The target is the NYN domain-containing protein of Noccaea caerulescens: MDSDSDSDNLYQLSDTRVFWDVEDFPVPEDRELKMFYDKVERALKMEGYDGELSIYAYGLEKTPQERVEFHEAEIWFVPETGEKSARLNQILLDMIDFARRHPNYQKKNLLLALKDIPEETTELVSVMQGLIKKGYEVFLAVPDDLPESDLPPSTTATLVWRWKSLFDGDVPLDAGSDSDEDEGSSQKIN

The starting binder is a 64-residue minibinder: RRAEEIEDLIERYWRARREIARSLSPAELRELFDSDSSEIDDLLRAMDADYEIVERFRRRRRRR

Folding the sequences together gives this model.
């Protein structure tokens, strides 16, 4: 694993999968689902992650028309995953499958847009830390109003976006605190 | 028809994965992740029946 031209090839070969709990992180009121795929792709490319992007969405039951809207937005809605704890367990299985499928000659990135269950014994953080130890990139979306003191450490997530910034294809928090400028641009008030 | 066959494969694919996810606790999933045992590979192989077809379908949609 060289750190020269092979690093560029690694980014070109590295696939990113988004695991999105749409109940935890709803589409912002003034944004459209159909733009999300291209915006996430832009955000990743700006950080040097040029591989294939796939977005899996998890949530409560959707009508057939709602599922078609995800499909047309290039987002795969995972059917019938149920309530939050069942959704989280499905996400954990899908994360592990994505990471371990095929030998580790290809870098894989996992972007989590979901919230843990604070008072349950979930193993999400342990899996995130284990993925980082194994050399995967783990990215995280956090609520727009999460205090900076509550941001996860780099041992849990190597890049972190505010939800609205990710949805707008903007930079992660580690790329600069000035990513908060989207507050003025996204609302266009004051 | 081919469209109906693809839909059936996709439904079977997610049903199998959903059944596995509902049969394991979060701690059991973490233990599978931490192990380099053949059990995780056997589990993944059991989910592989339609995986390649579903992934090819997903990728073709992206390129359309």
């Amino acid at each position: 694993m060289d750190s020269d031209s092979d690093s560029d090839n690694l980014y070109q070969l590295s696939d990113t999968r988004v695991f999105w709990d749409v109940e935890d992180f709803p589409v912002p009121e003034d944004r459209e689902l159909k733009m999300f795929y291209d915006k996430v792709e832009r955000a990743l490319k700006m950080e040097g992650y040029d591989g294939e992007l796939s977005i899996y969405a998890y949530g409560l039951e959707k009508t057939p028309q709602e599922r078609v809207e995800f499909h047309e937005a290039e987002i795969w809605f995972v059917p019938e995953t149920g309530e939050k704890s069942a959704r989280l367990n499905q996400i954990l299985l899908d994360m592990i499958d994505f990471a371990r499928r095929h030998p580790n000659y290809q870098k894989k990135n996992l972007l989590l847009a979901l919230k843990d269950i604070p008072e349950e014994t979930t193993e999400l953080v342990s899996v995130m830390q284990g993925l980082i130890k194994k050399g995967y990139e783990v990215f995280l979306a956090v609520p727009d109003d999460l205090p900076e003191s509550d941001l996860p450490p780099s041992t849990t997530a190597t890049l972190v976006w505010r939800w609205k910034s990710l949805f707008d294809g903007d930079v992660p928090l580690d790329a600069g605190s000035d990513s908060d400028e989207d507050e003025g641009s996204s609302q266009k008030i004051n | 028809r081919r469209a109906e066959e693809i839909e059936d494969l996709i439904e079977r694919y997610w049903r199998a994965r959903r059944e596995i996810a509902r049969s394991l606790s979060p701690a059991e999933l973490r233990e599978l992740f931490d192990s380099d045992s053949s059990e995780i590979d056997d589990l993944l192989r059991a989910m592989d029946a339609d995986y390649e077809i579903v992934e090819r379908f997903r990728r073709r949609r992206r390129r359309r």

The site spans the target's strand residues Y56, W76 and V78, loop residues P79 and E80, and helical surfaces running from N89 to R101 and from E123 to K134. The binder meets it with three helices. All structures and effects here are computed, and none has been confirmed by experiment. Each variant is made from the incumbent, the best design so far, and compared with it.

What does A21E do in the binder's first helix? Predicted affinity is far lower. The alanine rests against target Q90 and L93, with a backbone hydrogen bond to N89, whereas the glutamate variant cannot be placed reliably on the target. A long, charged side chain probably does not fit so close an approach.

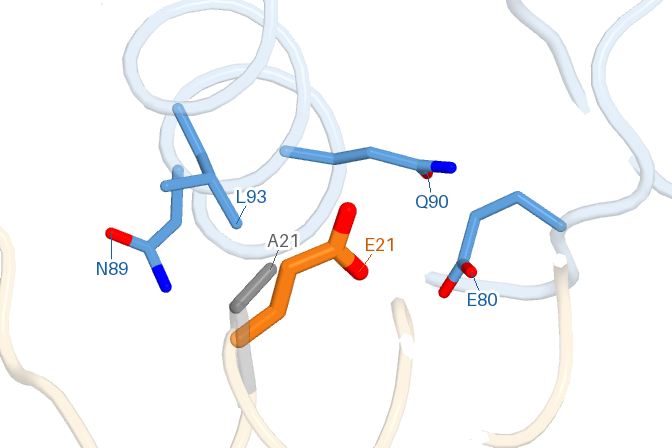
A21E is shown with target E80, N89, Q90 and L93, with the old side chain gray, the new one orange and target residues blue. Here and below, any dashes link polar atoms that lie close in one sampled model; the text goes by what most predictions agree on, which may be fewer bonds.

How does F33M fare in the second helix? The predicted effect is negative. Phenylalanine lies against target I96, V127, G130, L131 and K134. Methionine keeps all but K134, and nearby contacts shift. A broad, rigid ring may cover this largely nonpolar patch better than a flexible chain.

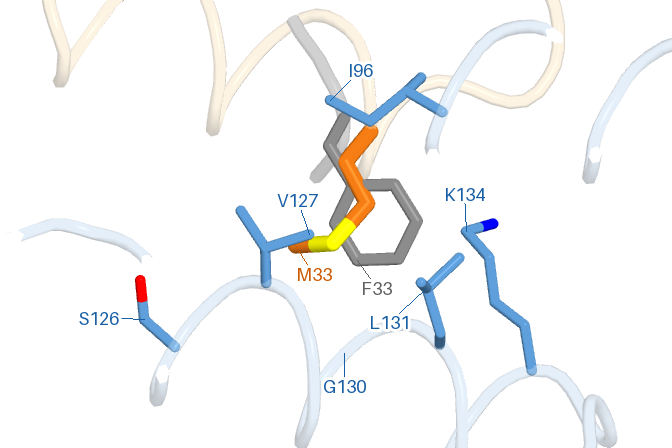
F33M is shown with target I96, S126, V127, G130, L131 and K134.

What follows from I40L in the third helix? Predicted affinity is essentially unchanged, so the incumbent stays. Isoleucine touches target R100, while leucine touches L93 instead, apparently an even trade.

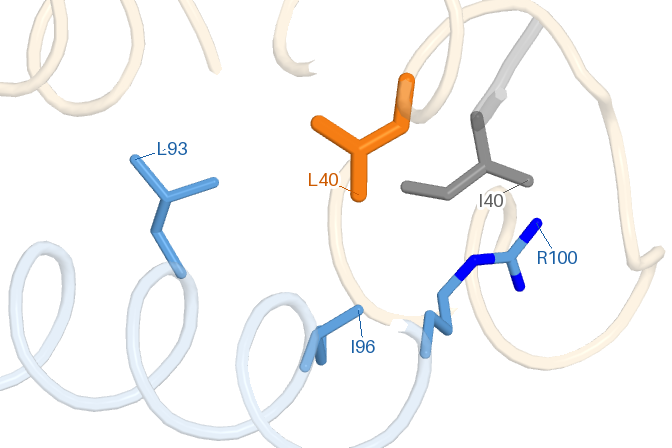
I40L is shown with target L93, I96 and R100.

What happens with W14L in the first helix? Predicted affinity falls. Tryptophan spans target Y56, W76, V78 and P79, but leucine reaches only V78, and the binder's interactions with target E80 rearrange. Being hydrophobic seems insufficient here without the breadth of the indole ring.

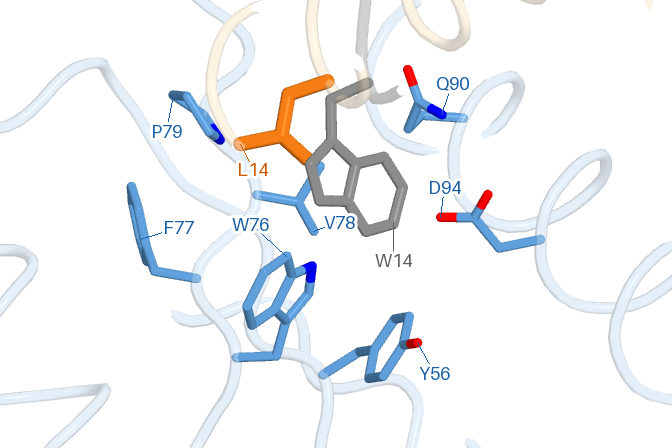
W14L is shown with target Y56, W76, F77, V78, P79, Q90 and D94.

How does A27S compare in the second helix? Its predicted effect is negative. Both side chains merely graze target E123, so the contacts do not explain the loss. Serine's weaker preference for helices is one possible cause.

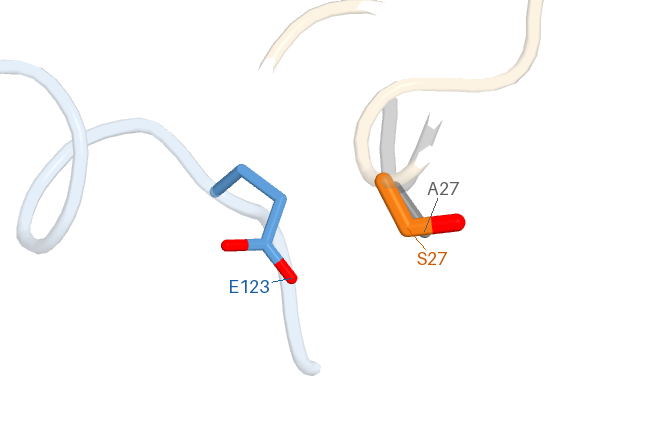
A27S is shown with target E123.

What does R22M do in the first helix? It lowers predicted affinity. Arginine hydrogen-bonds to the backbone of target E80, whereas methionine makes no lasting contact, and binder R18 also loses its hydrogen bond to the backbone of target P79. Methionine has no side-chain donor, which plausibly loosens the hold on this loop.

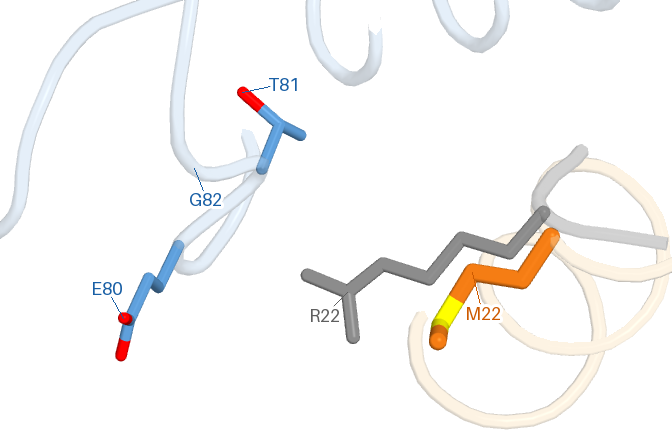
R22M is shown with target E80, T81 and G82.

What comes of V54T in the third helix? Predicted affinity is lower. Valine sits against target W76, a contact that threonine does not maintain, and binder A21 also loses touch with target L93. The two side chains are similar in shape, so exchanging a methyl for a hydroxyl beside an aromatic ring is the likely cost.

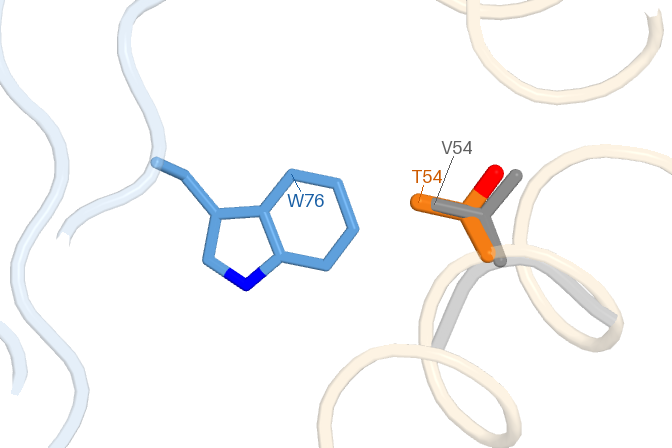
V54T is shown with target W76.

How does R30Y fare in the second helix? The predicted effect is neutral, and arginine is retained. Tyrosine lies along the same target residues, E123, S126 and V127, but cannot form arginine's salt bridge to E123. Covering this surface may matter more than pairing the charges.

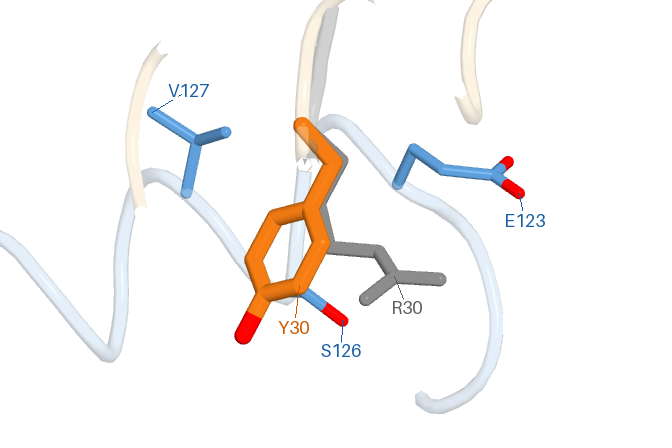
R30Y is shown with target E123, S126 and V127.

What follows from Y51L in the third helix? The predicted effect is positive, and this variant becomes the incumbent. Tyrosine leans on target R101, while leucine has no consistent partner. Elsewhere, binder R30 exchanges its salt bridge to target E123 for a hydrogen bond to S126, binder I40 leaves target R100, and binder R58 is no longer close to the like-charged R17 of its own chain. The gain may come from this resettling, since leucine adds no contact itself.

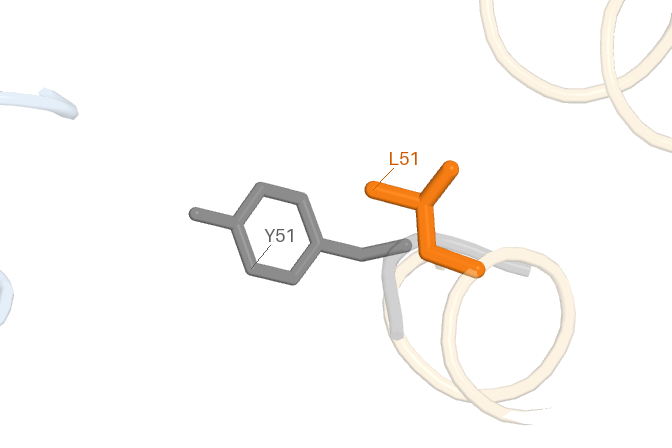
Y51L is shown with the old binder laid onto the new pose and no target residue near enough to draw.

What happens with R17N+F33I, in the first and second helices? Predicted affinity drops sharply. In the incumbent, R17 forms salt bridges with target D94 and D97, despite lying near the positive R101, and F33 covers the patch around target V127. The variant has no dependable modelled pose. Losing the charge, the ring or both could be responsible, as the substitutions come together.

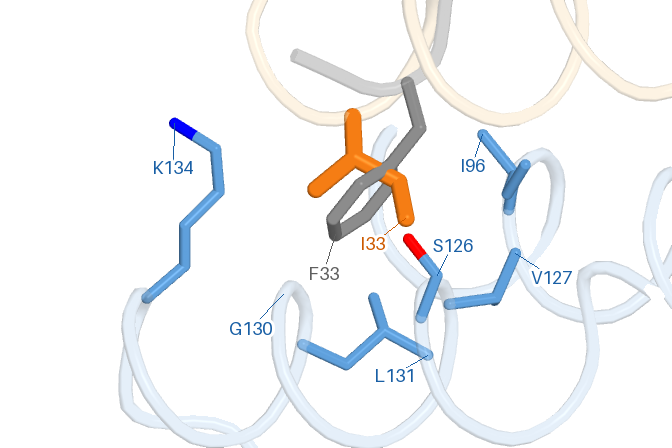
F33I, one of the paired substitutions, is shown with target I96, S126, V127, G130, L131 and K134.

What does A21Y do in the first helix? The predicted effect is strongly negative. Alanine nestles against target N89, Q90 and L93, and with tyrosine no reliable arrangement emerges. Since charged glutamate and neutral tyrosine give the same result, lack of room is the simplest explanation.

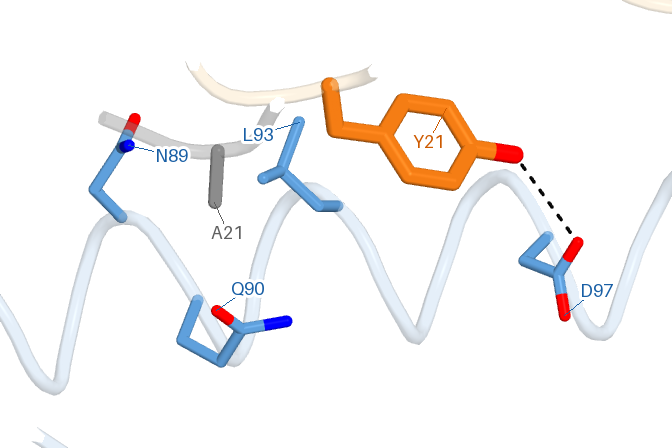
A21Y is shown with target N89, Q90, L93 and D97.

How does V54I compare in the third helix? Predicted affinity is higher, and the substitution is carried forward. In the incumbent, which carries Y51L, valine no longer holds steady contact with target W76. Isoleucine restores it, presumably through its extra carbon. Together with V54T, this suggests that the position needs nonpolar reach.

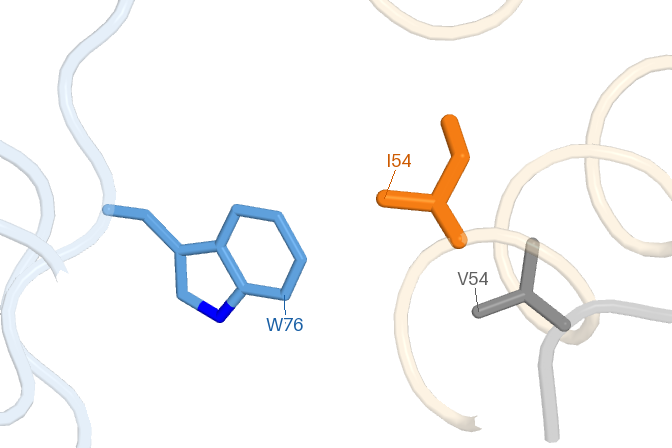
V54I is shown with target W76.

What comes of D48F in the third helix? Predicted affinity is much lower. Aspartate forms a salt bridge with target R101. Phenylalanine instead lies against target D97, with a backbone hydrogen bond to R101. Binder E52 takes up a salt bridge to that arginine, but binder A21 and L44 lose contact with target L93 and D97, respectively. A bulky ring among these charges seems to unsettle the fit.

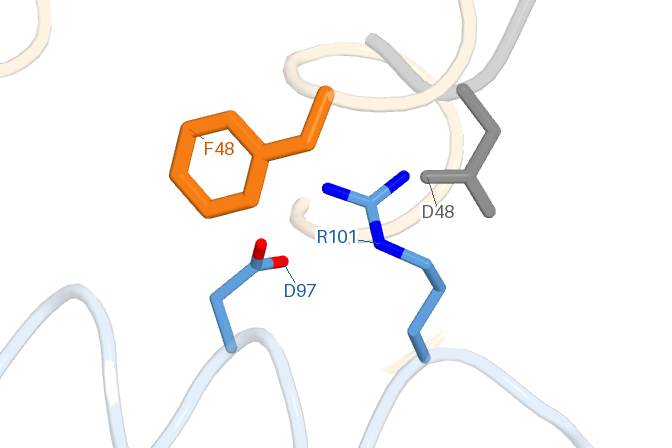
D48F is shown with target D97 and R101, with the old binder laid onto the new pose.

How does M47L+E55N fare in the third helix? The predicted effect is positive, and both substitutions join the incumbent. Neither methionine nor leucine at 47 touches the target consistently in this setting. At 55, glutamate rests on target W76, while asparagine only brushes it. These contacts do not account for the gain, and neither substitution can be credited alone.

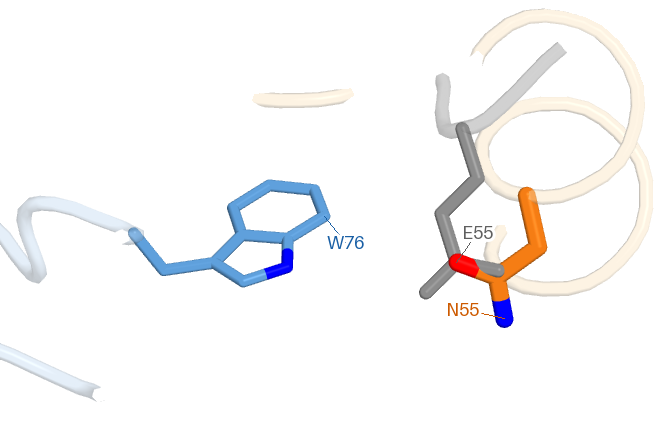
E55N, one of the paired substitutions, is shown with target W76.

What does S37E do in the loop between the second and third helices? Predicted affinity holds level, so serine stays. Both residues only skim target R100. An opposite charge nearby evidently offers little when no salt bridge forms.

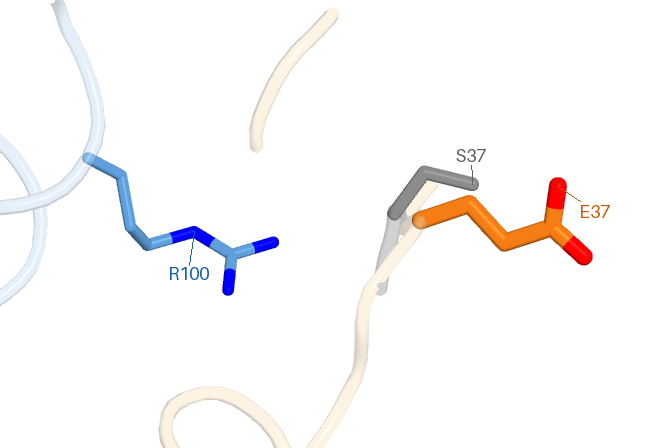
S37E is shown with target R100.

What follows from A46P in the third helix? There is no clear predicted effect, and the incumbent stands. Neither residue engages the target steadily. Binder D36 and R30 gain salt bridges to target R100 and E123, while binder L32 loses its contacts with target I96 and R100, and R30 its hydrogen bond to S126. These shifts may cancel. Proline usually disrupts helices, so its tolerance here should not be generalized.

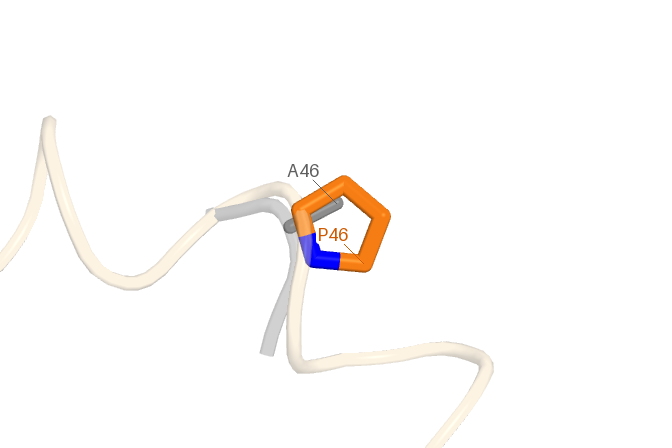
A46P is shown with no target residue near enough to draw.

What happens with I20V in the first helix? The predicted effect is large and negative. Both side chains touch target L93, and binder S37 even gains a backbone hydrogen bond to target R100, so the contacts leave the drop unexplained. The shorter valine may fill the space beside L93 less snugly.

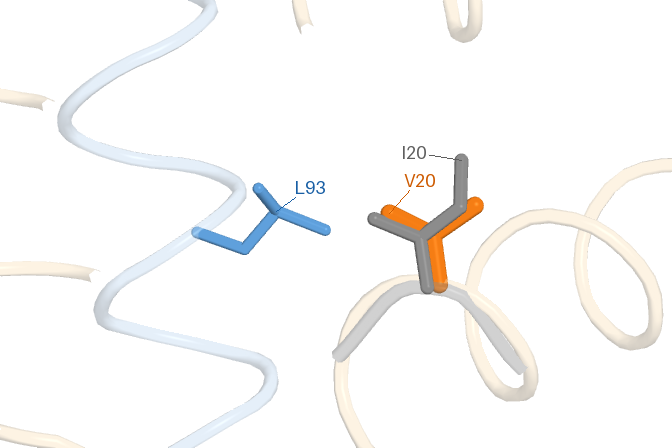
I20V is shown with target L93.

The best design overall carries M47L+Y51L+V54I+E55N. It has a confidently modelled interface and far higher predicted affinity than the starting binder: RRAEEIEDLIERYWRARREIARSLSPAELRELFDSDSSEIDDLLRALDADLEIINRFRRRRRRR

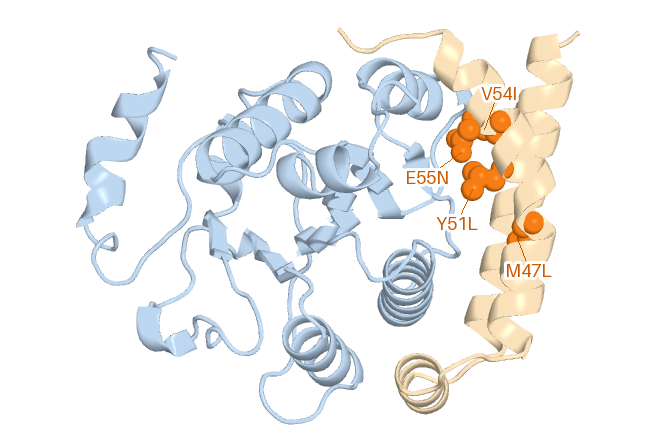
The final complex is shown with the target pale blue, the binder pale orange and the side chains that differ from the start as orange spheres.

What, then, does this target want from a binder? The predictions favor broad aromatic side chains at binder positions 14 and 33, with tryptophan over target Y56, V78 and P79 and phenylalanine over the patch around I96, V127 and L131. They favor a small alanine at 21 and isoleucine at 20, both against target L93, and isoleucine at 54 to reach target W76. Among the polar contacts, they favor aspartate at 48 opposite target R101, and arginine over methionine at 22 near the E80 loop. Binder R17 pairs with target D94 and D97, and binder D41 with target R100, though neither is tested alone.

The predictions also prefer leucine to tyrosine at 51, and L47 with N55 as a pair, while positions 30, 37, 40 and 46 tolerate the substitutions tried. They argue against bulk at 21, a ring in place of the charge at 48, a hydroxyl at 27 or 54, and smaller side chains at 14, 20 or 33.